# Designing a minibinder against a Methanothrix DUF7507 protein

The target, a DUF7507 domain-containing protein from Methanothrix sp., possibly just one domain of it: MKSVRKMALELKGWWAFAAIAALLIPSAMGFPGLNLTKNCSTISANVDEIIFYSFDLKNNGTEKITNPMIIDDHLGEIPVNKSTLDIGESCVVLISYKVMQSDLPGPLVNVARARAEWKGGEVVSNNASFAVSLGIVGYENLSKYGYSIPESFHI

The starting binder, 63 residues long: MKKFAFVLSTDDKEKARKMYKIAVKLAKKYFYKDDEVYQAELIEEAKKIGVQVIFNYQDFKKL

## The site

The binder's first strand pairs with the target strand running from Val92 to Ser96, next to a target loop bearing Pro79, Asn81 and Lys82. Binder helix 1 lies across target Phe52 and meets the target's C-terminal stretch, Ile149 to Ile155.

Structures and outcomes here are all computed, so a prediction rather than an experiment judges each mutant. Every mutant is built on and compared with the working design, the best binder so far.

## Helix 1 and its neighbours

Asp11Gln/Lys13Phe/Arg17Leu/Tyr20Gln scores far below the starting design. It yields no reliable bound structure, so only the old contacts can guide us. Binder Asp11 and Lys13 form salt bridges with target Lys82 and Asp56, Arg17 holds target Ile155, and Tyr20 nestles against target Ser41, Phe52 and Phe153. Removing those charges and the ring together plausibly costs too much.

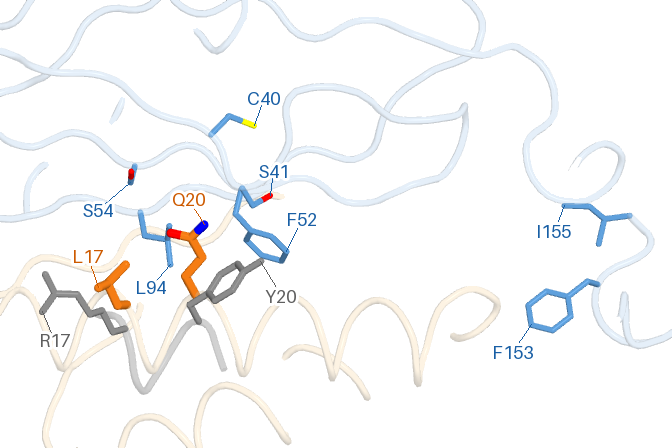
Tyr20Gln and Arg17Leu near target Ser41, Phe52 and Ile155, with old side chains gray, new ones orange and target residues blue. Here and below, any dashes link polar atoms that lie close in one sampled model; the text follows the consensus of the predictions, so the two can differ.

Tyr20Phe/Tyr32Lys is expected to hurt. Binder Phe20 still rests on target Ser41 and Phe52 but, lacking a hydroxyl, loses the hydrogen bond to the target's Pro150 backbone. Lys32 leaves target Ile149 for Asp48 and Tyr139, while binder Asp11 ends up near a like charge, target Glu89. Either replacement could be responsible.

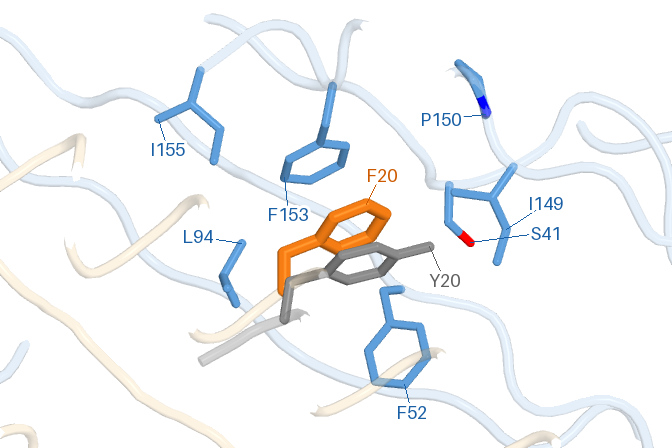
Tyr20Phe among target Ser41, Phe52, Pro150 and Phe153.

For Thr10His/Arg17Phe, the predicted effect is strongly negative. Binder Thr10 normally pairs its backbone with target Val92, and Arg17 hydrogen-bonds to the target's Ile155 backbone. The new rings may fit poorly, but the mutant's placement is too uncertain to tell.

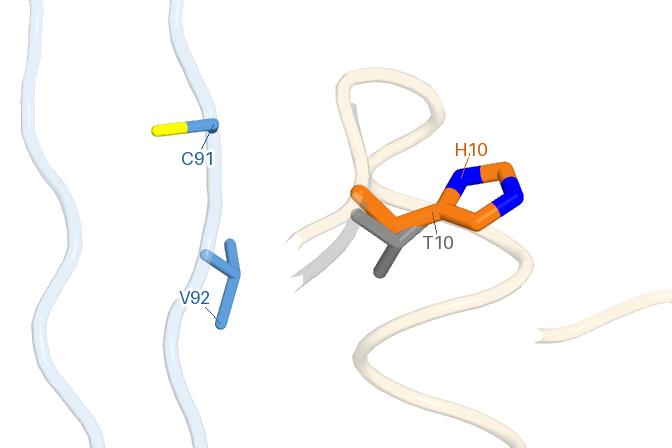
Thr10His beside target Cys91 and Val92.

## Binder positions 6 and 32 and their surroundings

Phe6Ile underperforms in silico. Binder Phe6 lies against target Phe52 and Ser96, whereas isoleucine keeps only backbone pairing with Ser96. The binder shifts, and its Val7 and Ser9 lose their packing on target Pro79 and Val93. A shorter, branched side chain apparently cannot fill the ring's space.

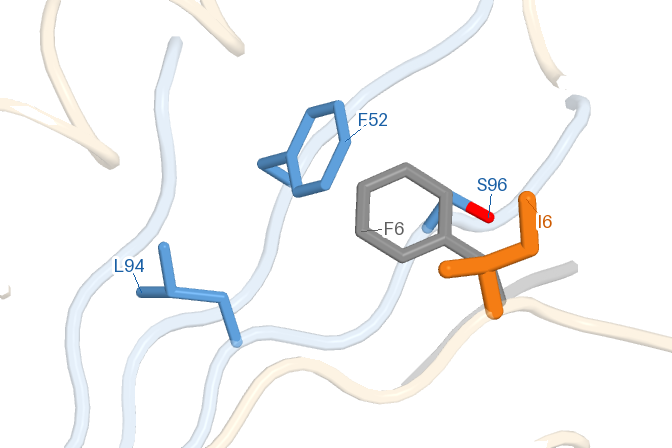
Phe6Ile near target Phe52, Leu94 and Ser96.

Lys2Glu/Tyr32Phe is predicted to be tolerated, scoring about level, and is not kept. Binder position 2 has no lasting target contact with either charge. Phe32 trades target Ile149 for Tyr139 and Leu142, suggesting that a ring here can find other hydrophobic partners.

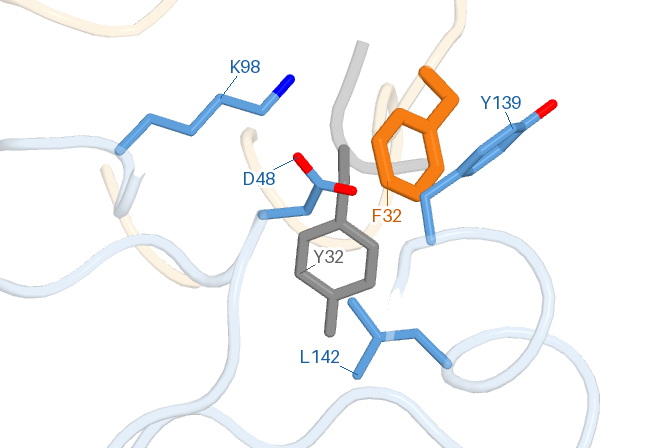
Tyr32Phe near target Tyr139 and Leu142, with the old binder laid onto the new pose.

Phe6Leu scores below the working design. Like isoleucine, leucine retains backbone pairing with target Ser96 but gives up the packing on target Phe52, and the binder moves. Hydrophobicity alone seems insufficient here, and the flat shape of phenylalanine probably matters.

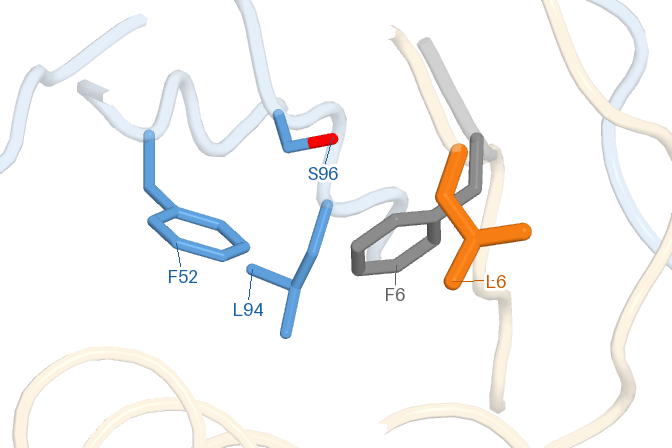
Phe6Leu near target Phe52, Leu94 and Ser96.

Arg17Lys/Tyr20Phe/Lys25Glu/Phe60Tyr is predicted to be severely damaging. No dependable complex emerges. Although mostly conservative, the replacements alter binder residues that touch target Ile155 (Arg17), Pro150 (Tyr20) and Pro79 (Phe60), and reverse a charge on helix 1 that has no steady target partner. Their effects cannot be separated.

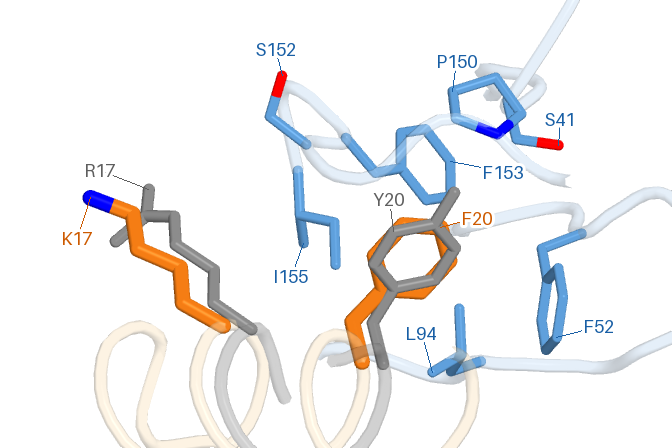
Tyr20Phe and Arg17Lys near target Phe52, Pro150 and Ile155, with the mutant laid onto the earlier design's pose.

The predicted effect of Ala5Met/Phe6Tyr is negative. Binder Met5 reaches target Leu75 and Ile95, which alanine does not, but Tyr6 loses both the contact with target Phe52 and the backbone bonds to target Ser96. Methionine's share is unknown, though every replacement at position 6 has now lost that Phe52 contact, suggesting a close fit for phenylalanine in this pose.

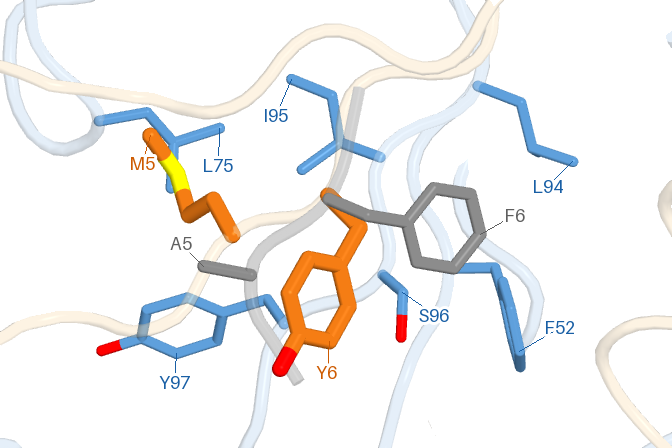
Phe6Tyr and Ala5Met near target Phe52, Leu75, Ile95 and Ser96.

## The binder's N-terminal segment

Lys2Asn/Ala5Asp/Val7Thr/Gln52Phe scores above the starting design and becomes the working design. Binder Asn2 now touches target Lys98, while Asp5 lies against target Tyr97 and hydrogen-bonds to the Lys98 backbone. Thr7 keeps target Pro79 and exchanges packing on Ile95 for a hydrogen bond to the Leu94 backbone. The binder's new Phe52 only grazes target Asn81, losing glutamine's hydrogen bond. Extra polar anchoring along the strand may explain the gain, but no replacement is isolated.

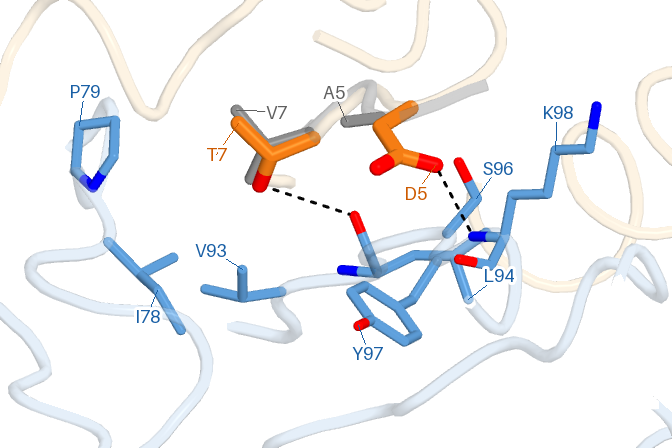
Val7Thr and Ala5Asp near target Pro79, Leu94, Tyr97 and Lys98.

Lys3Pro is predicted to be neutral, and the working design keeps lysine. Neither residue makes steady contact with the target in this pose, so stiffening this binder loop probably changes little.

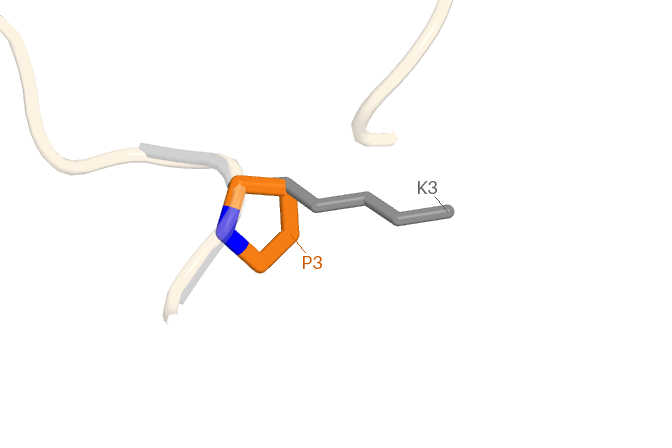
Lys3Pro, with no target residue close enough to be drawn.

Asn2Ser/Thr7Ala/Arg17Lys/Tyr20Phe underperforms in silico. The binder shifts, and its Ser2 bonds to the target's Glu77 backbone instead of touching Lys98. Ala7 loses threonine's hydrogen bond to target Leu94, Lys17 lets go of target Ile155, and Phe20 stays on target Phe52 without the bond to Pro150. Tyr20Phe recurs in lower-scoring mutants, which casts suspicion on it, but it always comes with other replacements.

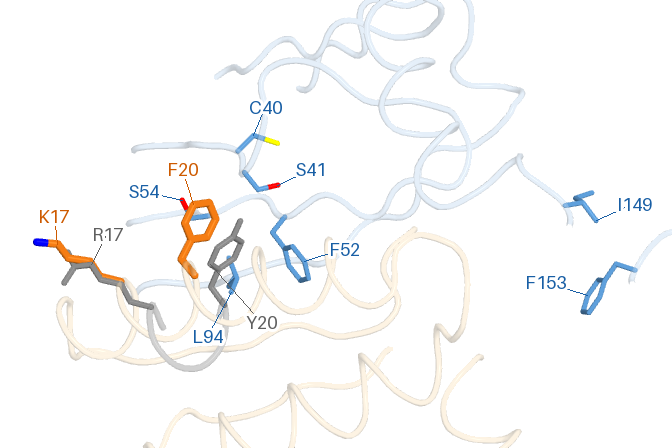
Tyr20Phe and Arg17Lys near target Ser41, Phe52, Leu94 and Phe153.

## The surface around target Phe52

Ala23Gly is predicted to be advantageous and is carried forward. Binder Ala23 presses on target Phe52, while glycine hardly touches it, and the binder settles into a shifted position. Its Phe4 leaves target Ile50 for Leu75, its Lys3 pairs backbones with Leu75, and its Asn2 bonds to the target's Glu77 backbone, although Asp5 loses its bond to target Lys98. Glycine usually destabilizes helices, but here removing a methyl group seems to give the binder room to reseat.

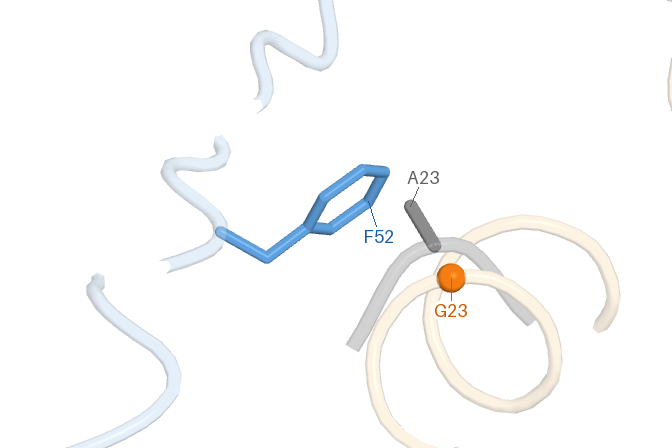
Ala23Gly beside target Phe52, with the old binder laid onto the new pose.

Met1Arg/Thr7Ile/Tyr20Arg/Leu42Phe scores far below this working design. Binder Tyr20 now hydrogen-bonds to the backbones of target Cys40 and Ser41. Arginine loses those bonds, though it stays on target Phe52 and Leu94 and bonds to Ser54. Binder Phe42 drops leucine's contact with target Phe52, Ile7 reaches target Ile78 and Pro79, and Arg1 only brushes the target. Binder Phe4 also loses target Leu75 and Glu77, so the harm may be spread over several places.

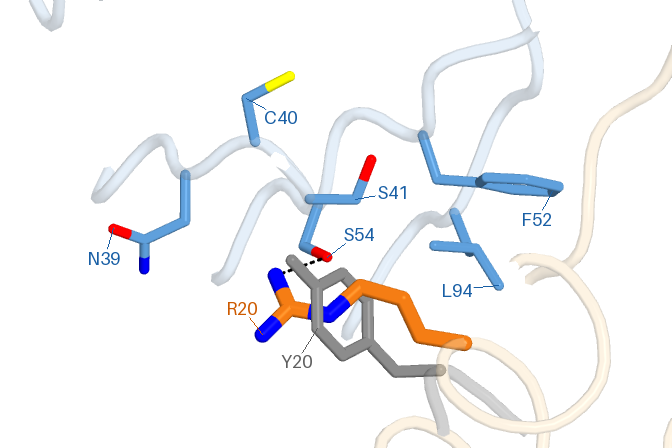
Tyr20Arg among target Cys40, Ser41, Phe52, Ser54 and Leu94.

## The paired strand and flanking loops

Thr10Pro is expected to hurt badly. Binder Thr10 pairs its backbone with target Val92, whereas proline makes no lasting contact and the binder docks differently. Proline lacks an amide hydrogen and restricts the backbone, which probably breaks the strand pairing.

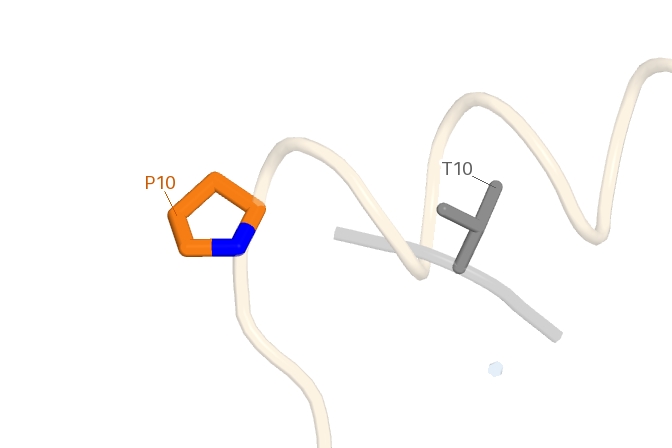
Thr10Pro, with the old binder laid onto the new pose and no target residue close enough to be drawn.

For Lys3Gln/Ser9Tyr/Lys33Asp/Tyr38Phe, the predicted effect is sharply negative. Binder Ser9 hydrogen-bonds to the backbones of target Asn81 and Val92, while tyrosine merely leans on target Asn81, Lys82 and Cys91. The binder shifts, and its Gln3 abandons target Leu75 for Tyr97 and Lys98. Binder Phe38 keeps target Ile50 and Ser96, and Asp33 has no steady partner. Bulk at position 9 is a plausible cause, though it is not tested alone.

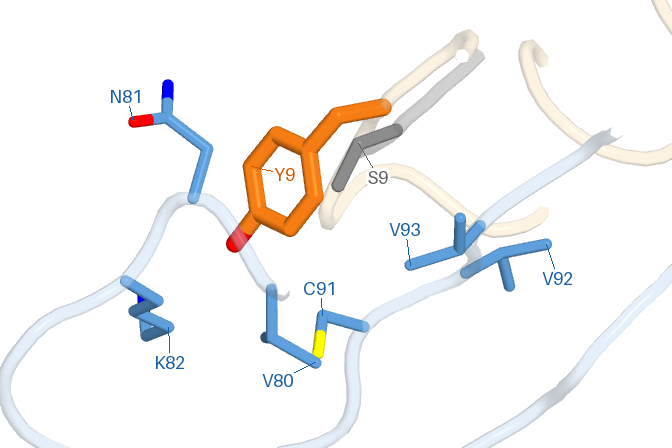
Ser9Tyr near target Asn81, Lys82, Cys91 and Val92.

Phe4Tyr/Thr7Ala outperforms the working design in silico, and both replacements are kept. Binder Tyr4 retains packing on target Leu75, Glu77, Ile78 and Ile95, loses Pro79, and adds a hydrogen bond to the Glu77 backbone. Ala7 gives up target Val93 but stays on Ile95. Tyrosine seems suited to a loop offering both greasy side chains and an accessible backbone, although the credit may be shared. Thr7Ala also appears in an earlier, lower-scoring mutant, so its context matters.

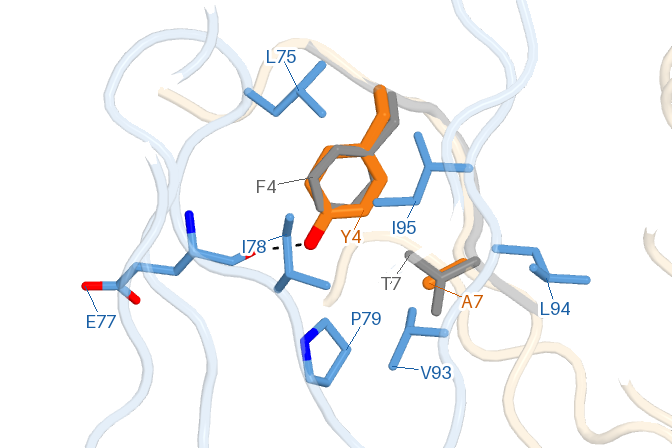
Phe4Tyr and Thr7Ala near target Leu75, Glu77, Ile78 and Ile95.

Asn2Pro/Lys13Leu/Tyr32Val/Val51Ile is predicted to be highly damaging. Binder Pro2 loses the hydrogen bond to target Glu77, and Leu13 swaps the salt bridge with target Asp56 for contact with Ser90. Binder Tyr32 by now hydrogen-bonds to target Asn46 and the Val137 backbone and rests on Asp48, Gly138 and Tyr139, all of which the shorter valine loses. Binder position 51 stays clear of the target. Any of the lost anchors could contribute.

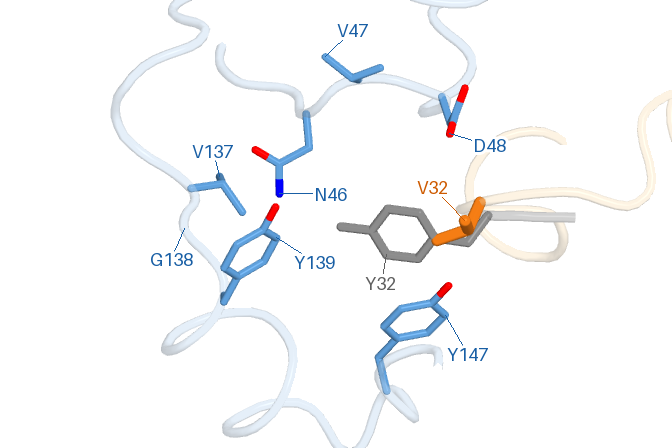
Tyr32Val near target Asn46, Asp48, Val137 and Tyr139.

## What this target wants

The best design is Lys2Asn/Phe4Tyr/Ala5Asp/Val7Ala/Ala23Gly/Gln52Phe relative to the start. It scores far above the starting binder and has a confidently predicted interface.

Its sequence: MNKYDFALSTDDKEKARKMYKIGVKLAKKYFYKDDEVYQAELIEEAKKIGVFVIFNYQDFKKL

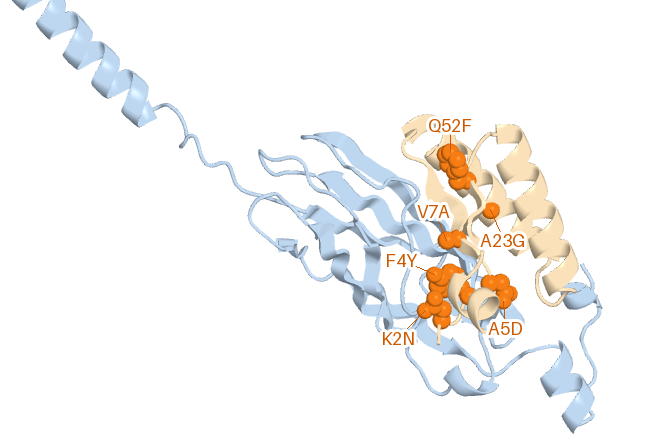
The whole final complex, with the target pale blue, the binder pale orange and side chains that differ from the start as orange spheres.

The predictions favor a binder strand whose residues 8 and 10 pair with target Leu94 and Val92, with a small polar Ser9 bonding to target Asn81 and a small residue at 7 against target Ile95. Ahead of it, binder Asn2, the backbone of Lys3 and an aromatic, hydrogen-bonding Tyr4 hold the target loop from Leu75 to Ile78.

On helix 1, they favor glycine over alanine at 23, beside target Phe52. They also support keeping binder Tyr20 against target Ser41, Phe52 and Leu94, a ring at binder position 32 near target Tyr139, and the salt bridges from binder Asp11 and Lys13 to target Lys82 and Asp56. These latter preferences are less certain because they rest on combined replacements.

The clearest thing to avoid is proline at binder position 10. Isoleucine or leucine for binder Phe6 is also disfavored, although that evidence comes from the starting pose and Phe6 is not among the final design's main contacts. More tentatively, the predictions argue against bulk at binder position 9, removing the charges at 11 and 13, and losing the hydroxyl of Tyr20.